Nanobody variants against a helical site on FlgN

An exposed isoleucine marked the site on FlgN from Opitutaceae, in a hydrophobic stretch of helix bordered by acidic residues and arginines. Every structure and binding effect described here was predicted by computation, not measured.

Target sequence: MNNTATACEELLAALREELAGYGGVLALFDEQQTHLWNRDAARVAATAVAIDEMMQTVSRQRSVREAWVAGFARARQRPATSTLLDLLPLFPEDTQILLRALVTEISRLLRRVRRRARQNHQLLTRVCQLHHELLALVRPDSRADSTYSADGRLPAPAGSTLRIAG

Starting nanobody sequence: QVQLVESGGGLVQAGGSLRLSCAASGFTFKPILMAWYRQAPGKEREWVAAIEVADGETKYADSVKGRFTISRDNAKNTVYLQMNSLKPEDTAVYYCYVLSLNHYWGQGTQVTVSA

This is the structural model for those sequences.
Amino acid sequence: MNNTATACEELLAALREELAGYGGVLALFDEQQTHLWNRDAARVAATAVAIDEMMQTVSRQRSVREAWVAGFARARQRPATSTLLDLLPLFPEDTQILLRALVTEISRLLRRVRRRARQNHQLLTRVCQLHHELLALVRPDSRADSTYSADGRLPAPAGSTLRIAG
Amino acid sequence: QVQLVESGGGLVQAGGSLRLSCAASGFTFKPILMAWYRQAPGKEREWVAAIEVADGETKYADSVKGRFTISRDNAKNTVYLQMNSLKPEDTAVYYCYVLSLNHYWGQGTQVTVSA
């Protein structure tokens, strides 16, 4: 679709979806904090999975939006590596205002997500370390199936919710 | 539920002033930007003014610069449009717009400027 008005609406909707995704992740971190406070390991693990799934969804949404921006840039004879902020002057003035507001808020939420992920990773690491220490006291040589590890082994970044933020 | 309640429209003579208000409530996620749009009979809706919630930055359409002022009251989550030096071409339905996780439109308030 070459209609500038339609393109603007698609981009704004994509950014609002991305923003909603980060808001959802922050809500899940709040829920997880409650479960950590209540020492509910099962619910901590369940919310960690939910956080990971939502982060993967937002990552896919971001990739689609970045591909859209690259296509928009190419159609206007701009480098495909152009950021949305670089392209702002190409949009109607009211759209520029909406785009800037959304990008600014997405950046704020992303910083909060990264901070919360680091904090929860530290708490989960400590809980796993204490659990490991308890198992070592009962059976020091039988530590083969640790649920959470503080030994520095991390899964691939795409699969981890809390460890990805580090 | 999100509600936008607009008020302040009416009939005014050219050169006069009106102040529009839009009280916004029911947001789970705080508004990011608040704005006014207008639509004259037989024309497409057009943007008039916007204010960013985080830093208070304002922007105006060229047709209203110097005559209209957008402002907001953080405590009441209310946005205002002070319209001075009104002209007959300002006659339109004025819509409040709020950008949050979704975008929201008010029902509109009629402004009529007589010659």

Numbering ran sequentially along each chain, not by an antibody scheme. A script made each variant from the best nanobody so far, termed the working design. Initially, the binder's three loops (CDR1 to CDR3) and adjoining framework covered target Ile97 and its helical neighbors, reaching across to Arg16, Leu19 and Ala20.

The first variant changed isoleucine 32 to lysine, leucine 99 to tyrosine and histidine 103 to arginine. If tested, it was expected to fall far behind the starting design. No reliable pose emerged. Binder Ile32 had touched target Ala101 and His103 target Arg16, so the new positive charges may have met a nonpolar patch and a like charge.

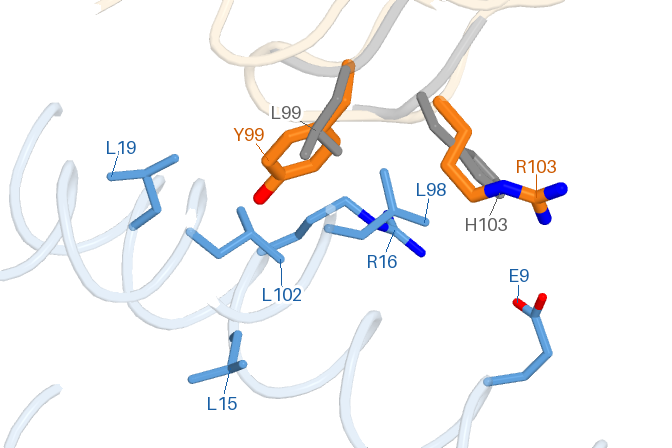
Leucine 99 to tyrosine and histidine 103 to arginine, overlaid on the earlier pose, with old side chains gray, new ones orange, and target residues including Arg16 and Leu102 blue. In every panel, a dashed line is a polar contact in that particular model; only those that persist from model to model count as bonds in the text.

Changing phenylalanine 29 to leucine, isoleucine 32 to phenylalanine and glutamate 52 to aspartate sharply lowered predicted affinity. The binder could not be placed with confidence. Its CDR1 had lost a ring against target Leu19, Glu105 and Leu109 and gained one near Ala101, where space may have been limited.

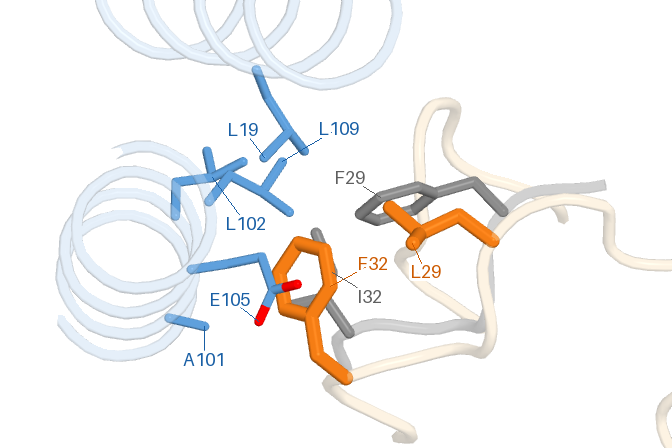
Isoleucine 32 to phenylalanine and phenylalanine 29 to leucine, with target Leu19, Ala101 and Glu105.

Benchmarked against the starting design, the variant with alanine 50 to tryptophan and glutamate 52 to tyrosine ranked lower for predicted binding. In CDR2, Trp50 still met target Ile97, and Tyr52 reached target Ala101 and Thr104. Binder Leu33 and Leu99 lost contact with target Ile97 and Arg16, respectively, perhaps outweighing new CDR3 hydrogen bonds to that arginine.

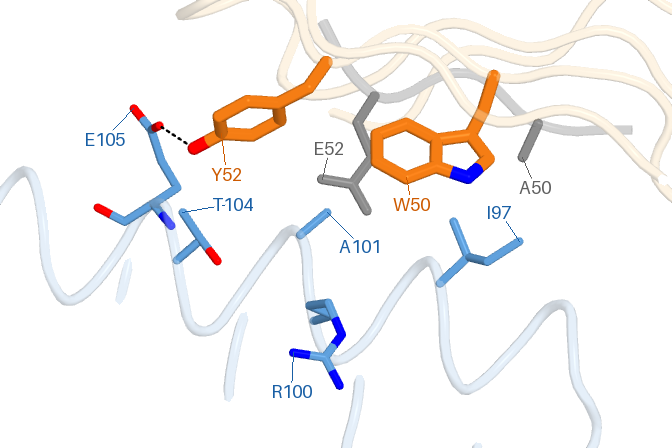
Glutamate 52 to tyrosine and alanine 50 to tryptophan, with target Ile97, Ala101 and Thr104.

As a result of changing leucine 33 to lysine and alanine 50 to leucine, much of the computed affinity was lost. No dependable complex was obtained. Binder Leu33 had rested on target Ile97, Leu98 and Ala101, probably a poor setting for a charge.

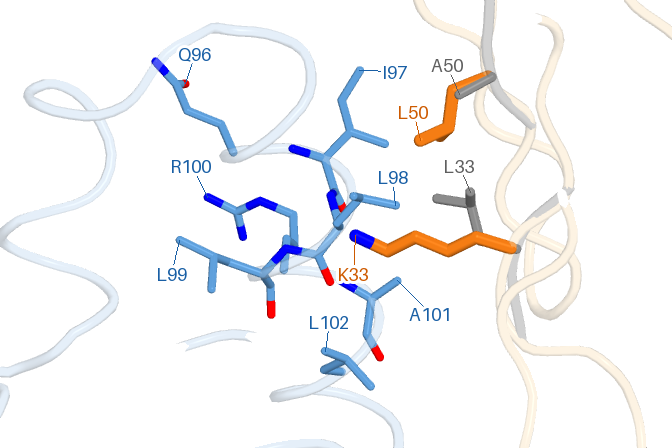
Leucine 33 to lysine and alanine 50 to leucine, overlaid on the earlier pose, with target Ile97 and Leu98.

With phenylalanine 29 to tyrosine, isoleucine 32 to valine and glutamate 52 to isoleucine applied, predicted binding was enhanced. Binder Tyr29 kept a ring against target Glu105 and Leu109 and added a hydrogen bond to the glutamate, while Val32 preserved its predecessor's contacts. Binder Glu52 had only grazed target Arg100, whereas Ile52 lay against nonpolar Ile97 and Ala101. Either gain could have helped, and all three replacements entered the working design.

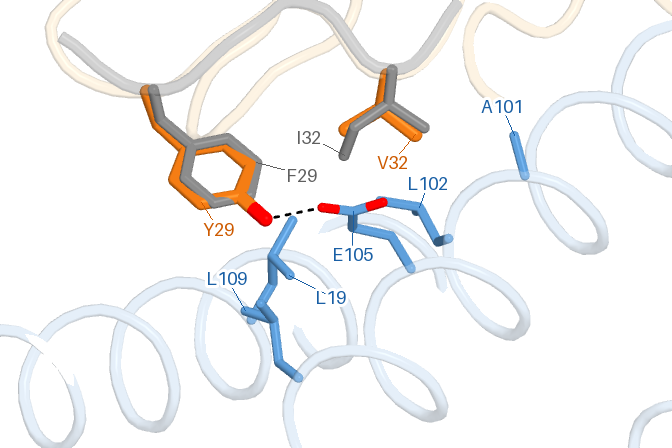
Isoleucine 32 to valine and phenylalanine 29 to tyrosine, with target Ala101, Glu105 and Leu109.

A variant carrying tyrosine 29 to glutamine and leucine 99 to isoleucine was expected to trail the working design badly if tested. Binder Gln29 gave up the packing and hydrogen bond at target Glu105, suggesting that polarity could not substitute for the ring. Binder Ile99 met target Leu98 instead of Arg16 and Leu102.

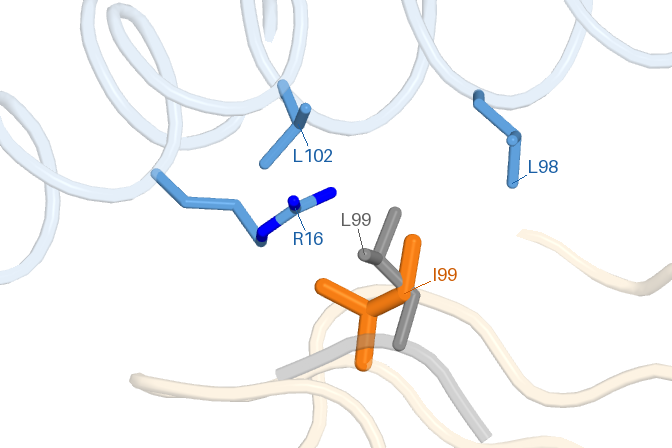
Leucine 99 to isoleucine, with target Arg16, Leu98 and Leu102.

The combined effect of alanine 50 to valine, glutamate 57 to leucine and leucine 101 to phenylalanine was a steep drop in modelled affinity. The pose was too uncertain to show why. The replacements removed binder Glu57's salt bridge to target Arg100 and enlarged the CDR3 residue resting on target Leu19 and Ala20.

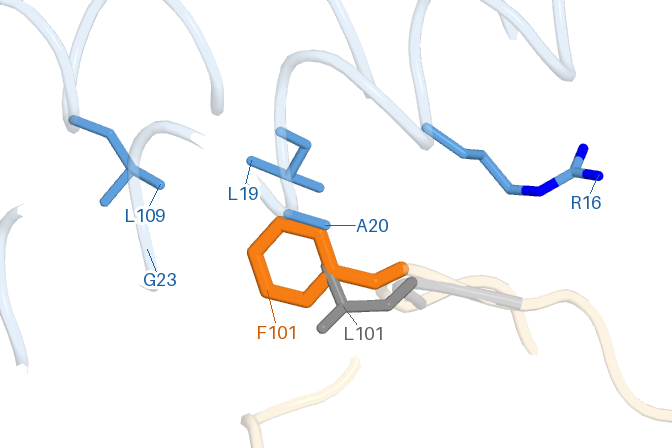
Leucine 101 to phenylalanine, overlaid on the earlier pose, with target Leu19 and Ala20.

Compared with the working design, the variant with alanine 50 to valine, glutamate 57 to aspartate and leucine 99 to phenylalanine ranked about equally for predicted binding. Binder Val50 stayed on target Ile97, the shorter Asp57 lost the bridge to target Arg100, and Phe99 covered target Leu98 and Leu102. Gains and losses apparently balanced, and the variant was not retained.

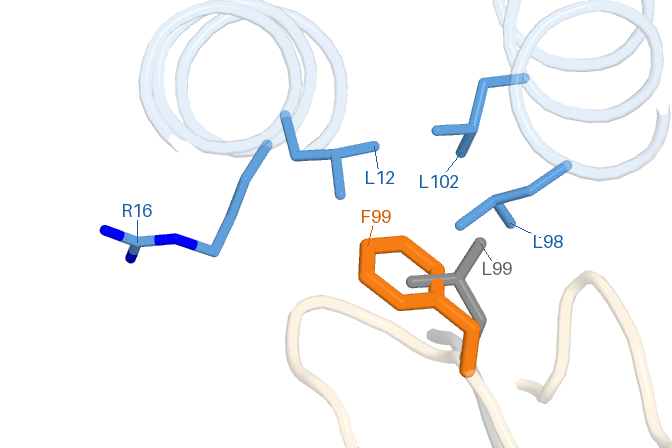
Leucine 99 to phenylalanine, with target Arg16, Leu98 and Leu102.

Changing valine 32 to tyrosine, glutamate 57 to tyrosine and tyrosine 97 to leucine resulted in a large loss of predicted affinity. Binder Tyr32 reached more of the target, but Tyr57 traded a salt bridge for packing. Binder Leu97 and Leu33 both lacked contact with target Leu98, so uncovering the hydrophobic center may have been costly.

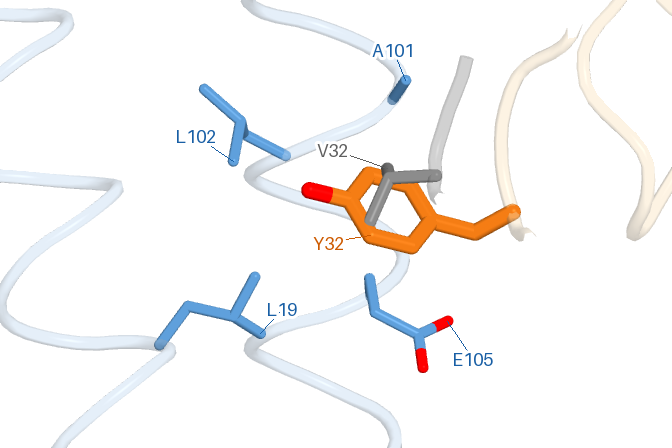
Valine 32 to tyrosine, with target Leu19, Ala101, Leu102 and Glu105.

With lysine 30 to tyrosine, isoleucine 52 to threonine and serine 100 to lysine in place, modelled binding was greatly reduced. Binder position 30 lost its salt bridge to target Glu105, and the smaller, polar Thr52 withdrew from target Ile97. Both losses plausibly mattered, while binder Lys100 remained as marginal as the serine.

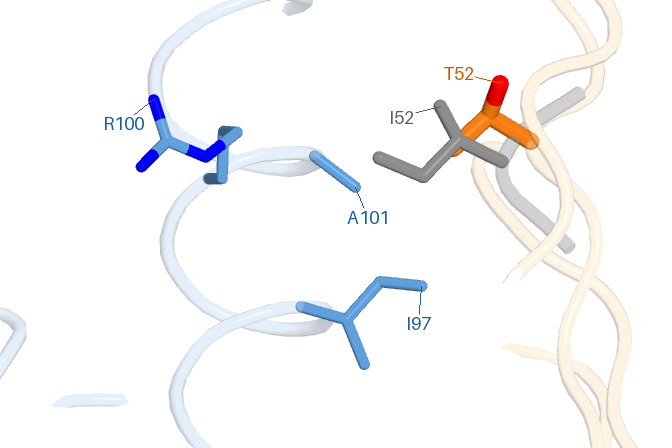
Isoleucine 52 to threonine, with target Ile97, Arg100 and Ala101.

If tested, the combination of aspartate 55 to threonine, lysine 59 to phenylalanine and asparagine 102 to glycine was expected to come out ahead. Binder Phe59 offered target Ile97 a ring in place of a charged chain, probably a better match. Binder Trp47 regained that isoleucine, and Asp62 no longer sat near the like-charged target Glu93. Although binder Thr55 forfeited a salt bridge to target Arg100 and Gly102 stayed peripheral, all three replacements were carried forward.

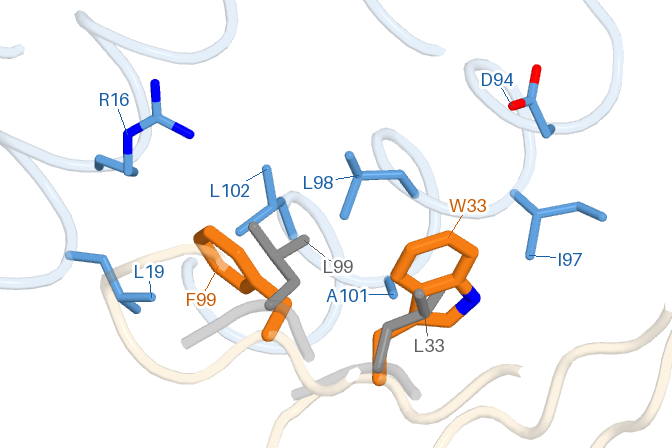
Leucine 33 to tryptophan and leucine 99 to phenylalanine, with target Ile97, Leu98 and Leu102.

Immediately before that variant, its parent had been tried with leucine 33 to tryptophan, leucine 99 to phenylalanine and asparagine 102 to glutamine, which sharply lowered predicted affinity. No trustworthy pose resulted, and none of these replacements was kept. Since binder Phe99 had been tolerated earlier, crowding by Trp33 over target Ile97 and Leu98 was a plausible cause.

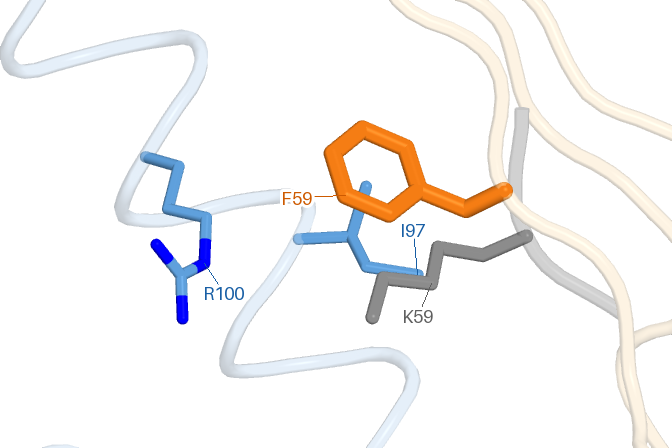
Lysine 59 to phenylalanine, with target Ile97 and Arg100.

Against the working design containing Phe59, the variant with lysine 30 to histidine, leucine 33 to aspartate and leucine 99 to tyrosine ranked far lower for predicted binding. Binder His30 replaced the salt bridge to target Glu105 with a hydrogen bond, while Asp33 and Tyr99 both engaged target Arg16. The binder shifted and its Val32 left target Ala101 and Leu102, suggesting that the polar contacts came at the expense of fit.

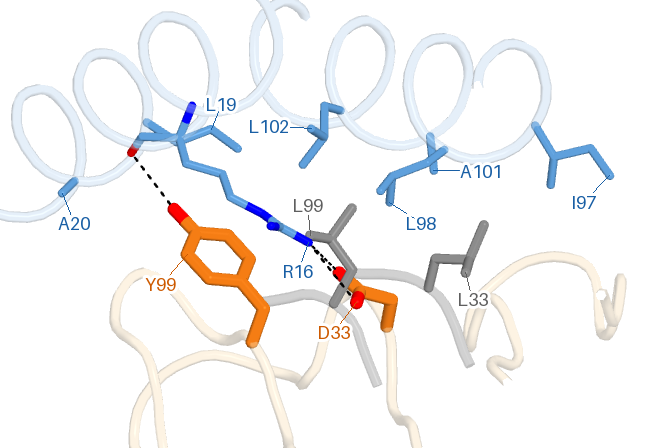
Leucine 99 to tyrosine and leucine 33 to aspartate, with target Arg16, Leu98 and Leu102.

As a result of tyrosine 29 to leucine, leucine 101 to tryptophan and glycine 102 to serine, computed affinity fell heavily. Binder Leu29 kept none of the tyrosine's contacts, and neighboring Lys30 lost its bridge to target Glu105. Binder Trp101 retained target Ala20 but lost Leu19 and the backbone hydrogen bond to Arg16. Both loops thus appeared to loosen.

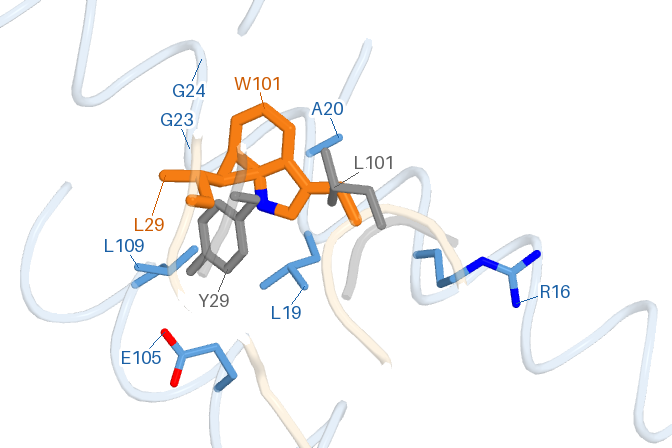
Leucine 101 to tryptophan and tyrosine 29 to leucine, with target Leu19, Ala20 and Glu105.

With tyrosine 29 to glutamate, alanine 54 to leucine and phenylalanine 59 to tryptophan applied, predicted binding was severely reduced. The binder's placement was unresolved. An acid facing target Glu105 may have been repelled, although the larger side chains near target Arg108 and Ile97 could also have contributed.

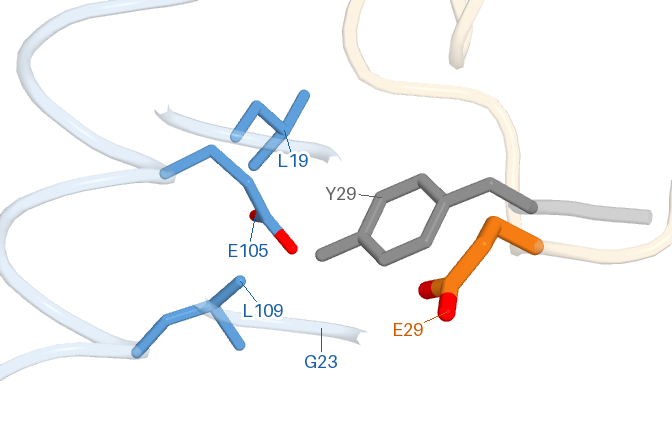
Tyrosine 29 to glutamate, overlaid on the earlier pose, with target Leu19, Glu105 and Leu109.

A variant with leucine 33 to alanine and histidine 103 to glutamate was expected to outperform the working design if tested. Binder Glu103 formed a salt bridge with target Arg16, which the histidine had merely brushed. Binder Ala33 gave up most of its packing, but Ala50 and Ile52 returned to target Ile97, and the Ala54 backbone hydrogen-bonded to target Arg108. The smaller residue may have let CDR2 settle closer. Both replacements were kept.

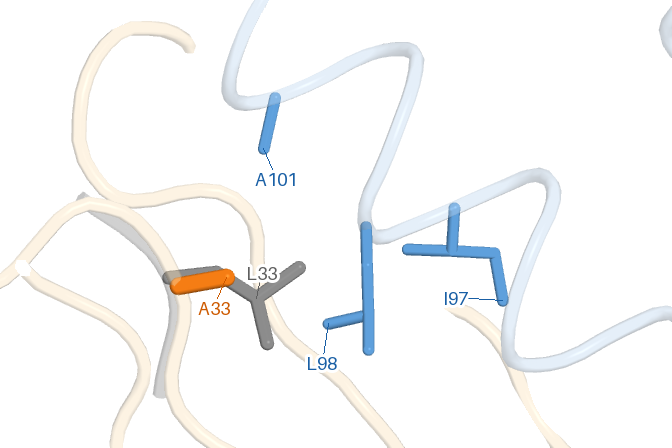
Leucine 33 to alanine, with target Ile97, Leu98 and Ala101.

This variant was the best overall, with a confidently modelled interface and predicted binding far above that of the start.

Final sequence: QVQLVESGGGLVQAGGSLRLSCAASGFTYKPVAMAWYRQAPGKEREWVAAIIVATGETFYADSVKGRFTISRDNAKNTVYLQMNSLKPEDTAVYYCYVLSLGEYWGQGTQVTVSA

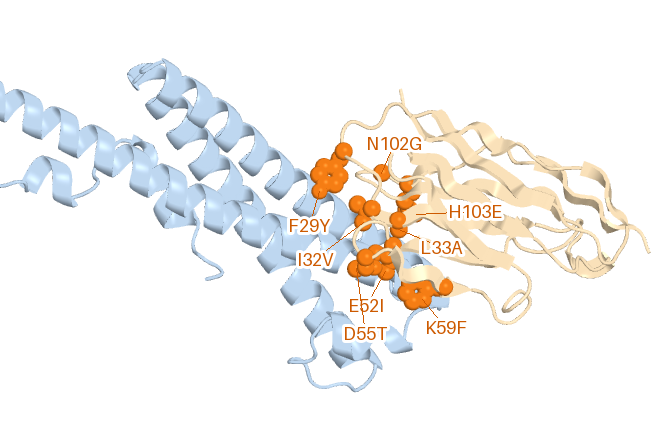
The final complex, with the target pale blue, the binder pale orange and side chains differing from the start as orange spheres.

Because replacements were always grouped, preferences at single positions remained inferences. The predictions favored nonpolar cover for target Ile97, Leu98, Ala101 and Leu102, supplied by binder Val32, Trp47, Ala50, Ile52, Phe59, Tyr97 and Leu99, with a small residue at 33. Around that center they favored binder Tyr29 and Lys30 at target Glu105, binder Leu101 on target Leu19 and Ala20, and an acid at binder position 103 facing target Arg16. They disfavored variants that removed the binder's ring at 29, placed charges or aromatic bulk at 32 or 33, or enlarged Leu101.